What a nanobody needs to hold a TfoX-type domain

The target is a TfoX N-terminal domain-containing protein from Myxococcia, and the sequence shown may be only one domain of it. The binder is a nanobody, a single antibody domain that makes most of its contacts through three loops, CDR1, CDR2 and CDR3. Residues are numbered straight along each chain as shown, not by an antibody scheme.

Target sequence: MERPSPETVAYYESALPDDPRSKPGQMFGHPCAYVNGNMFFGTFAQTVVARVGTERADELAAQDLRVFVPMSGRVWKEYVQVDRDEVPVERLRVLALEALEHTASLPPKAKKKAATKKAATKKAATKKAATKR

Starting nanobody: QVQLVESGGGLVQAGGSLRLSCAASGSLFSLGNVGWYRQAPGKERELVAAINSDGLTAYADSVKGRFTISRDNAKNTVYLQMNSLKPEDTAVYYCNFELPEPTPYGVITIDYWGKGTPVTVSS

Here is the predicted structure of the unmutated complex.
Amino acid sequence: MERPSPETVAYYESALPDDPRSKPGQMFGHPCAYVNGNMFFGTFAQTVVARVGTERADELAAQDLRVFVPMSGRVWKEYVQVDRDEVPVERLRVLALEALEHTASLPPKAKKKAATKKAATKKAATKKAATKR
Amino acid sequence: QVQLVESGGGLVQAGGSLRLSCAASGSLFSLGNVGWYRQAPGKERELVAAINSDGLTAYADSVKGRFTISRDNAKNTVYLQMNSLKPEDTAVYYCNFELPEPTPYGVITIDYWGKGTPVTVSS
């Protein structure tokens, strides 16, 4: 599997949101970013992918981007794919912020905890996510 | 603690097919990412197929179009369908479960590995 080049990683990193909800991480050695346990922005070979939702991904593809289509021909409906340096970094930043807001609205991915702690944690997470409205 | 058990390996003629399975223990399977790695004698272990918790897949160039990874969260199982097998696919195949763990400083990765299942493709 092709790893992202240093240039691809730099392109991706230049667009990462400066937002406390955005948490850097990786998948199989590929840099990516999470919000509430869901990946919203990441590297894939020499490209960057952003989870913007089905309707928005279709709108962007009708303009000048493309829906993420893996090798098997399956379409990942919520994602758009951008080649390294395909768009200016400023536009990539706007795309990443859009992906953050979309993905922050999705159900969080988290381990289950004891019922009392789970209820308190869920209320606190919902409070912290109030700005996504 | 996650335990992984691979199965489905064996001896097959070139051009044939095998389906590998990786069964995971515990309740965390749907949160993690799964990779199939392979290691031939004298070679480094390589990632050949991966599937994340949302079902997004990726493949090594050497297996694209021949291998298909899939997951069934209800059965805590990942499959690797291997078609059009070549002698070069001969290796021990390992299942890796990669669990992202959020921390205040970022997302760290906890890895679990199976013991491997050997695949031999004869000419």
């Amino acid at each position: 599997m092709e790893r992202p080049s240093p240039e691809t990683v730099a392109y991706y990193e230049s667009a990462l949101p400066d937002d406390p909800r955005s948490k850097p991480g990786q998948m199989f050695g590929h840099p990516c970013a999470y919000v509430n346990g869901n990946m919203f922005f990441g590297t894939f070979a020499q490209t960057v992918v952003a989870r913007v939702g089905t309707e928005r991904a279709d709108e962007l593809a009708a303009q000048d981007l493309r829906v993420f289509v893996p090798m098997s021909g399956r379409v990942w409906k919520e994602y758009v794919q951008v080649d390294r340096d395909e768009v200016p970094v400023e536009r990539l930043r706007v795309l990443a912020l859009e992906a953050l807001e979309h993905t922050a609205s999705l159900p969080p991915k988290a381990k289950k905890k004891a019922a009392t702690k789970k209820a308190a944690t869920k209320k606190a997470a919902t409070k912290k996510a109030a700005t996504k409205r | 603690q996650v335990q992984l058990v691979e199965s489905g390996g064996g001896l097959v003629q070139a051009g044939g097919s095998l389906r590998l399975s990786c069964a995971a223990s515990g309740s965390l399977f749907s949160l993690g990412n799964v990779g199939w790695y392979r290691q031939a004698p004298g070679k480094e272990r390589e990632l050949v197929a991966a599937i994340n918790s949302d079902g997004l897949t990726a493949y090594a160039d050497s297996v694209k179009g021949r291998f298909t990874i899939s997951r069934d969260n209800a059965k805590n199982t990942v499959y690797l369908q291997m078609n059009s097998l070549k002698p070069e696919d001969t290796a021990v195949y390992y299942c890796n479960f990669e669990l992202p763990e959020p921390t205040p400083y970022g997302v760290i990765t906890i890895d679990y590995w199976g013991k491997g299942t050997p695949v031999t493709v004869s000419s």

The site has three characters. Its middle is greasy and aromatic, with target residues M1, F28, F44, F68 and W76. Around this lie positive charges: target R51, K109 and K111. Along one side runs a strand including target P24, where the binder's V107 forms a backbone-to-backbone hydrogen bond. The starting binder answers each feature. Its L47, A50 and L56 sit on greasy surface, its D54 forms salt bridges with target R51 and K109, and its E101 forms one with target K111.

Every structure here is computed, and so is every effect on binding; nothing has been measured, and whether any of these nanobodies really binds is unknown. Each round changes the best design so far, called the reference. At first, that is the starting nanobody.

Round 1. Q: What happens with D54Q + A58M, both in CDR2? The binder's D54 makes salt bridges with target R51 and K109, while its small A58 rests against target M1 and F44. A: Predicted binding is greatly reduced, and the reference stays. The model finds no dependable placement for the variant, so its contacts cannot be compared. Glutamine is similar in size to aspartate's neighbor glutamate but carries no charge, so lost salt bridges are a plausible cause, though two mutations changed together.

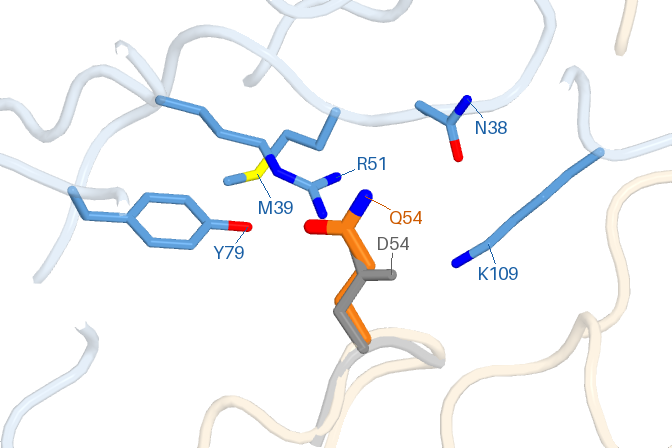
Close-up of D54Q laid onto the earlier design's pose, with the old side chain gray, the new one orange and target residues including R51 and K109 blue. Here and below, any dashes link polar atoms that lie close in one sampled model; the discussion ignores those that don't recur across predictions.

Round 2. Q: Now take A50I + E101Q. A50, in CDR2, lies against target F28; E101, in CDR3, forms a salt bridge with target K111. Can the interface accept a bulkier residue at one place and a neutral one at the other? A: The variant scores far below the reference, which is kept. Again no trustworthy pose emerges. Crowding from isoleucine and the loss of a negative charge are both possible reasons, and this round cannot separate them.

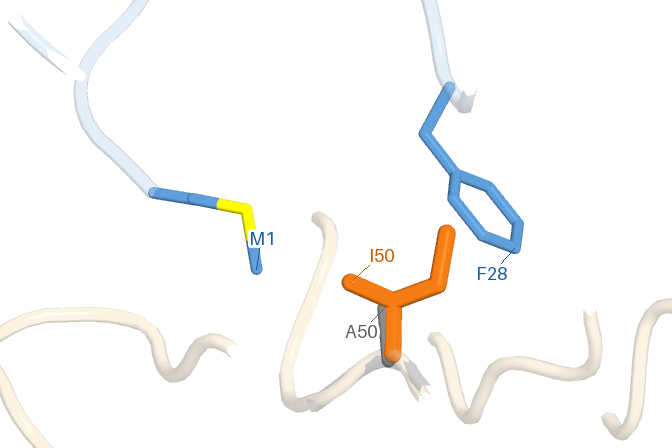
Close-up of A50I laid onto the earlier design's pose, with target M1 and F28.

Round 3. Q: What does A58M do on its own? The alanine touches target M1 and F44, and methionine offers a longer, flexible, greasy side chain. A: Predicted binding is essentially unchanged, so the reference stays. M58 meets the same two target residues as A58 did. The extra length seems tolerated rather than rewarded here, which also shifts suspicion for round 1 toward D54Q.

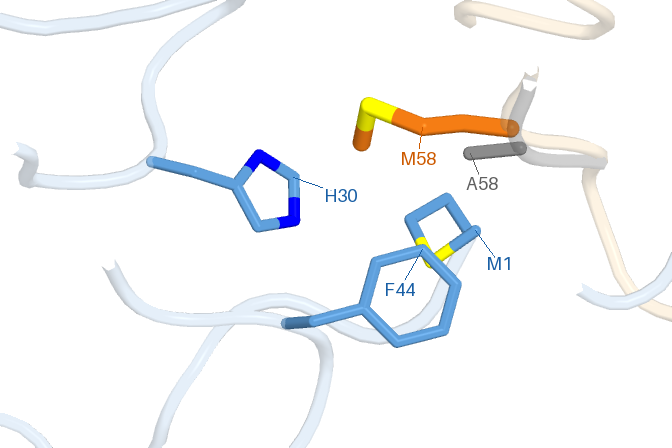
Close-up of A58M, with target M1, H30 and F44.

Round 4. Q: Consider D54E + L56W + P100A. D54 holds its salt bridges to target R51 and K109, L56 covers target F68 and W76, and P100 in CDR3 leans on target Y34. Does keeping the charge at 54 suffice when the other two positions change? A: This trio is expected to hurt badly, and the reference remains. The model offers no reliable pose. Glutamate keeps the charge but is longer, and tryptophan is much bulkier than leucine, so a poor fit is possible; which mutation matters most stays open.

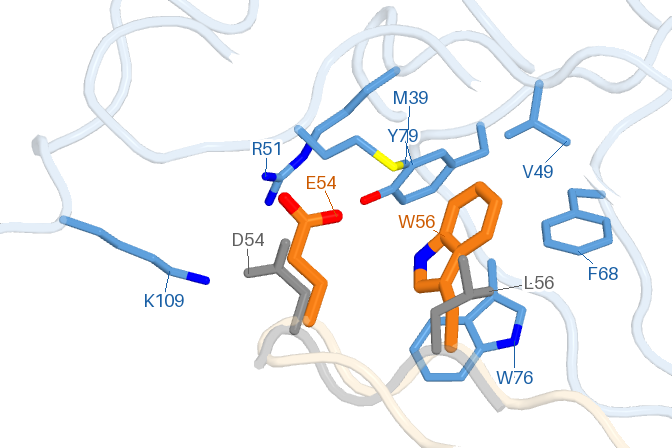
Close-up of L56W and D54E laid onto the earlier design's pose, with target R51, F68, W76 and K109 among the residues drawn.

Round 5. Q: What if L56N is made alone? The leucine sits on target F68 and W76, a greasy and aromatic pair, and asparagine is polar. A: The modelled interaction gets much weaker, and the reference is retained. No dependable pose is available to show what N56 would touch. The likely reason is that, in this setting, a polar side chain gives up greasy contact without enough in return.

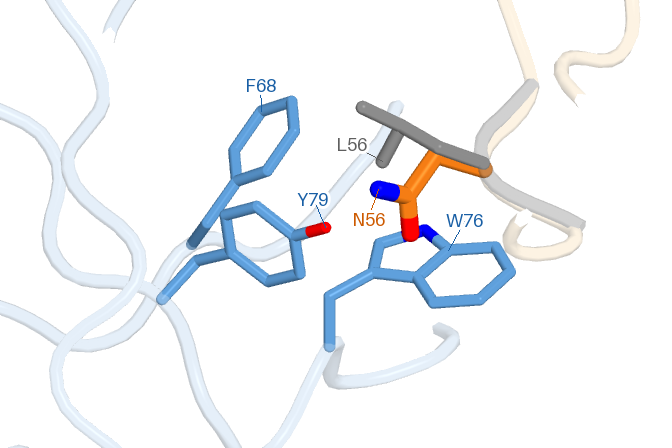
Close-up of L56N laid onto the earlier design's pose, with target F68, W76 and Y79.

Round 6. Q: A58M returns, now as A58M + Y105R. A58 touches target M1 and F44; Y105, in CDR3, only grazes target P24. What does the pair do? A: Predicted binding is improved, and this double mutant becomes the reference. Yet M58 meets the same target residues as before, and R105 still only grazes P24, so the contacts do not explain the gain. Since A58M alone changed nothing in round 3, Y105R, or its combination with M58, is the likelier source.

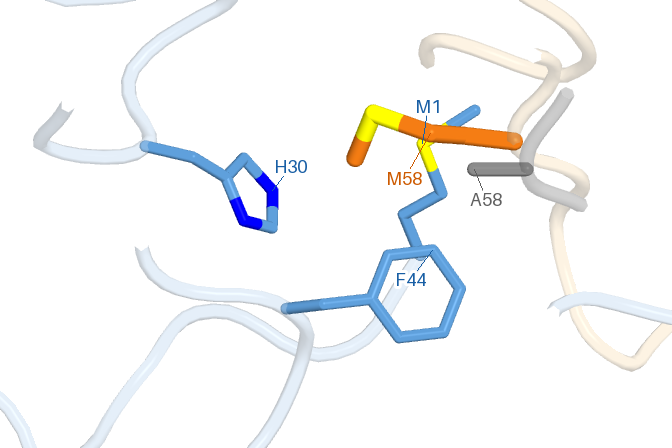
Close-up of A58M, with target M1, H30 and F44.

Round 7. Q: On this new reference, what follows from V34W + L56V? V34, in CDR1, has only slight contact with target F28, and L56 lies on target F68 and W76. A: The variant scores far below the reference, which stands. Both new residues meet the same target residues as the old ones, so the contact list does not account for the drop. Tryptophan is far larger than valine, and strain within the binder is one possibility.

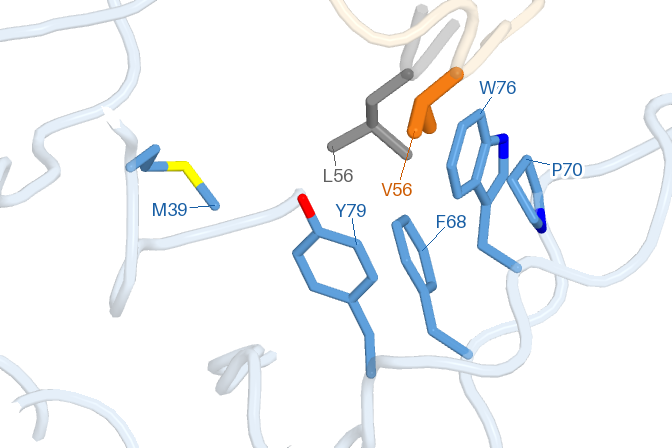
Close-up of L56V, with target F68, P70 and W76 among the residues drawn.

Round 8. Q: How much does T109V matter? T109, late in CDR3, makes only passing contact with target Q26, and valine has a similar size but no hydroxyl. A: Predicted binding holds level, and the reference is kept. V109 touches Q26 just as lightly. Elsewhere the binder's P100 loses its contact with target Y34, apparently at little cost. A threonine not using its hydroxyl on the target has little to lose.

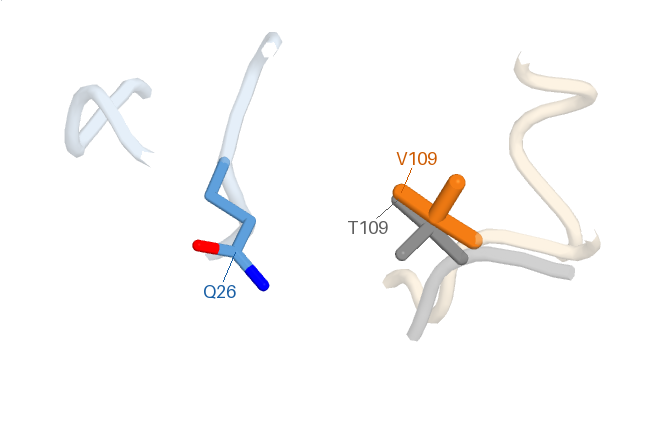
Close-up of T109V, with target Q26.

Round 9. Q: What of V34I + L56F + E101Q? V34 brushes target F28, L56 covers target F68 and W76, and E101 pairs with target K111. A: Together they are expected to hurt, plainly though not drastically, and the reference stays. F56 keeps the old contacts and adds target P70, but Q101 is left with only a light touch on K111. The binder's L31 also loses target K109, and P100 loses Y34. The missing salt bridge may outweigh the added aromatic contact, though three mutations share the result.

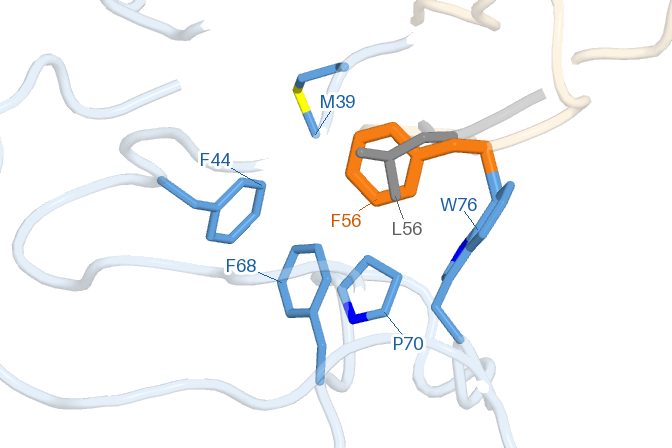
Close-up of L56F, with target F44, F68, P70 and W76 among the residues drawn.

Round 10. Q: Would P104E make use of a nearby positive charge? P104, in CDR3, comes only marginally near target K23. A: Predicted binding is about the same, so the reference does not change. E104 remains just as marginal to K23, with no salt bridge modelled. Opposite charges probably need a closer approach than this to count for much.

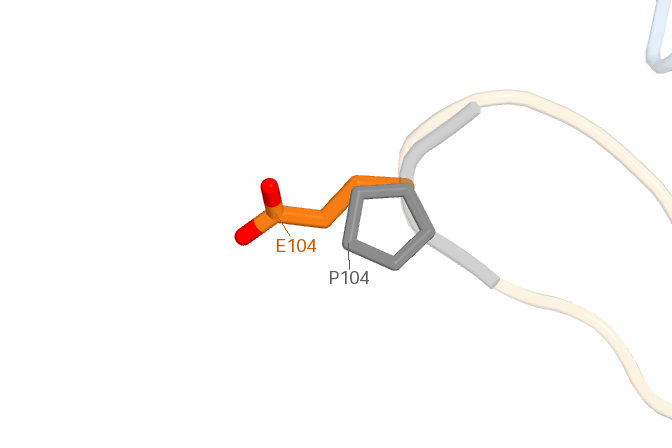
Close-up of P104E, where no target residue is close enough to be drawn.

Round 11. Q: What is the result of L56H + T57E + E98I? L56 sits on target F68 and W76, and T57 lightly meets target F44, P70 and W76. E98, in CDR3, lies against target F28 and hydrogen-bonds to its backbone. A: Predicted binding falls a long way, and the reference survives. No pose is dependable enough to compare. Isoleucine cannot make a side-chain hydrogen bond as E98 does, which may contribute, but the three mutations cannot be told apart.

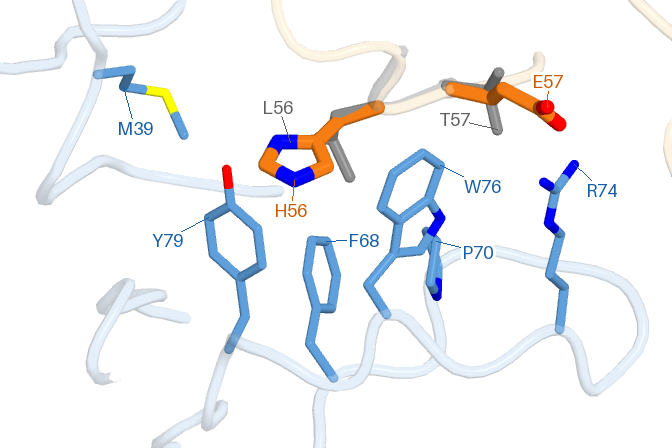
Close-up of L56H and T57E laid onto the earlier design's pose, with target F68, P70, R74 and W76 among the residues drawn.

Round 12. Q: Suppose the charge at 54 is reversed, in S53D + D54R + T109L. S53 rests on target K109, D54 bridges target R51 and K109, and T109 lightly touches target Q26. A: The modelled interaction gets far weaker, and the reference is unchanged. There is no reliable pose. Arginine at 54 would set positive charge against positive charge, a likely reason for trouble, although the other two mutations may add to it.

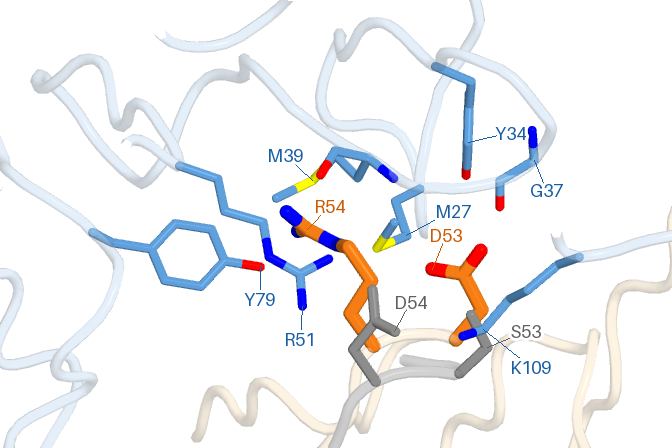
Close-up of D54R and S53D laid onto the earlier design's pose, with target R51 and K109 among the residues drawn.

Round 13. Q: What about N33D + L56N + M58F? N33, in CDR1, touches target M27 and F28; L56 covers target F68 and W76; M58 lies on target M1 and F44. A: This variant scores far below the reference, which is kept. The model does not settle on a pose. L56N was also predicted to be harmful alone in round 5, so it is a suspect again, but the effects of N33D and M58F remain hidden.

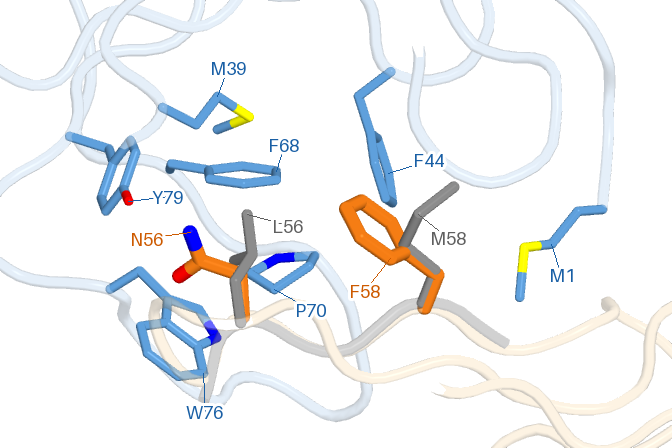
Close-up of M58F and L56N laid onto the earlier design's pose, with target M1, F44, F68 and W76 among the residues drawn.

Round 14. Q: What does N33D + E98Q + G106R do? N33 touches target M27 and F28, E98 rests on target F28 and hydrogen-bonds to its backbone, and G106, in CDR3, barely reaches target P24. A: Predicted binding is improved, and the triple mutant becomes the reference. D33 keeps both contacts. Q98 stays against F28 but loses the hydrogen bond. R106 now lies against P24, M58 also reaches F28, and the backbone of T103 hydrogen-bonds to target K23. Arginine supplies a side chain where glycine has none, which may help, but the three mutations share the credit.

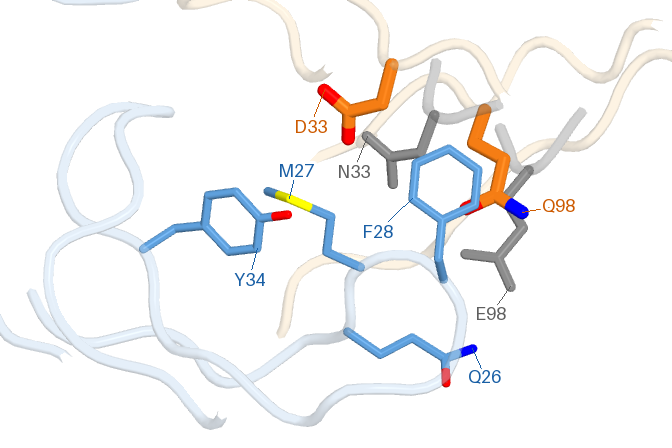
Close-up of N33D and E98Q, with target Q26, M27, F28 and Y34.

Round 15. Q: Can the CDR3 strand accept a proline, in S30D + V107P? S30, in CDR1, has no lasting contact with the target. V107 shares a backbone-to-backbone hydrogen bond with target P24 and touches target Y34. A: Predicted binding is sharply reduced, and the reference holds. The binder settles differently: P107 only skims target P24 and G25, T103 loses its hydrogen bond to K23, and R106 leaves P24. Proline's ring limits backbone hydrogen bonding, so V107P is the likelier culprit, though S30D was not tested apart.

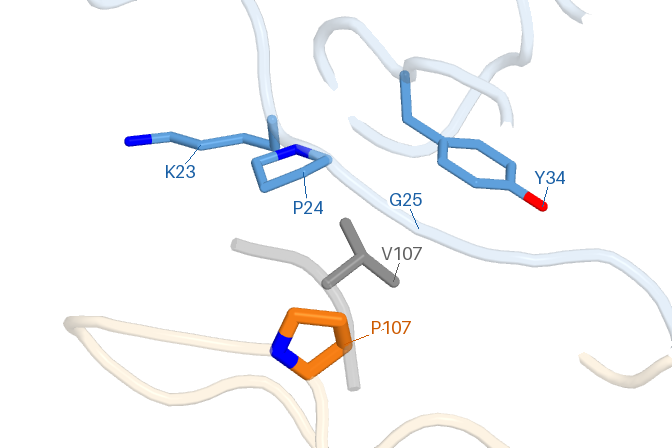
Close-up of V107P, with target K23, P24, G25 and Y34.

Round 16. Q: L56N comes alone once more, on a reference that now carries D33, M58, Q98, R105 and R106. Here L56 covers target F68, P70 and W76. Does the changed background matter? A: This time the variant scores above the reference and replaces it. N56 keeps only W76, and L47 loses target M1, but the binder shifts in its modelled position. The backbone of T57 now hydrogen-bonds to W76, while the side chains of Q98 and T109 hydrogen-bond to the backbones of target F28 and Q26. These new bonds may repay the lost greasy contact.

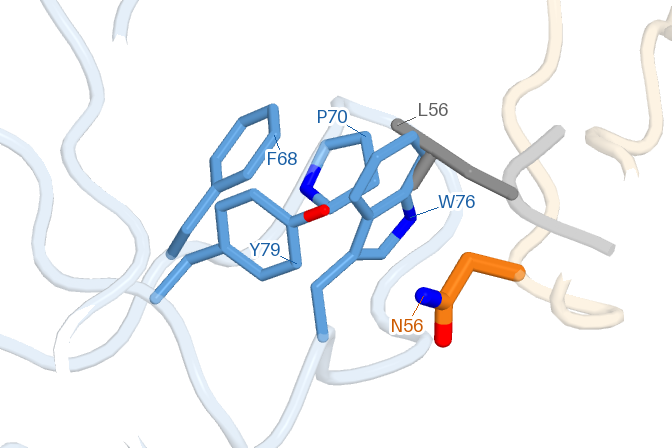
Close-up of L56N, with target F68, P70, W76 and Y79.

Round 17. Q: Finally, N52I. N52, in CDR2, has only faint contact with target M27 and W76. Does a greasy residue do better there? A: Predicted binding is reduced, and the reference stays. I52 does gain firmer contact with both M27 and W76, yet D54 loses its salt bridge with target K109. The added greasy contact probably does not make up for that loss.

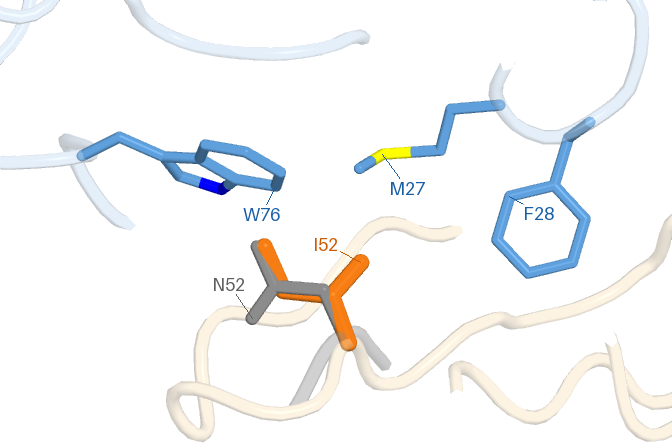
Close-up of N52I, with target M27, F28 and W76.

The best design overall is therefore the one from round 16. It carries N33D + L56N + A58M + E98Q + Y105R + G106R, and its predicted binding is far above that of the starting nanobody.

Final nanobody: QVQLVESGGGLVQAGGSLRLSCAASGSLFSLGDVGWYRQAPGKERELVAAINSDGNTMYADSVKGRFTISRDNAKNTVYLQMNSLKPEDTAVYYCNFQLPEPTPRRVITIDYWGKGTPVTVSS

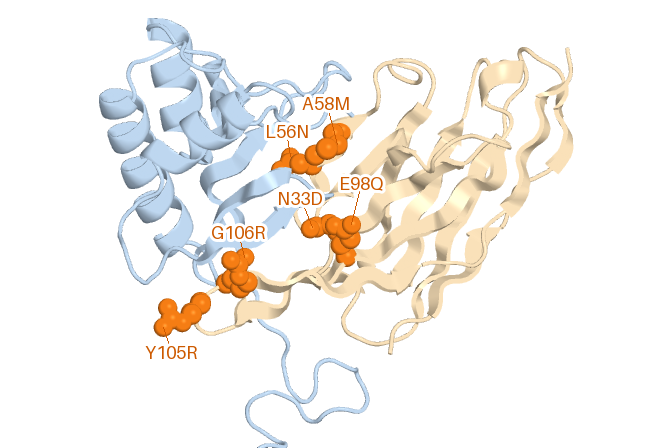
The whole final complex, with the target pale blue, the binder pale orange, and the side chains that differ from the start shown as orange spheres.

What does this target want from a binder? The predictions favor negative charge facing its basic patch. D54 meets target R51 and K109, and every variant that replaced it, with glutamine, glutamate or arginine, fell far behind. Those mutations always had company, but A58M, the partner of D54Q, was neutral alone. E101 opposite target K111 also looks worth keeping, with less certainty, because E101Q was tried only in combinations.

Around target F28, the final design uses compact A50 and greasy L47, together with Q98, whose side chain both touches F28 and hydrogen-bonds to its backbone. Larger residues at 50 and 34 appeared only in losing combinations, so caution there is reasonable but unproven. At 58, methionine is acceptable and reaches target M1, P70 and W76 in the final model.

Position 56 teaches the value of context. Leucine serves the early designs, while asparagine is predicted to hurt the start but help once the surroundings have changed. A mutation that fails in one background can merit another test in a later one.

Along target K23 to Q26, the predictions favor a CDR3 strand free to form backbone hydrogen bonds, with V107 at its center, R106 against P24 and T109 bonding to Q26. Proline at 107 is best avoided. Last, more contact is not always better: N52I gained greasy contact but lost a salt bridge, and its predicted binding dropped.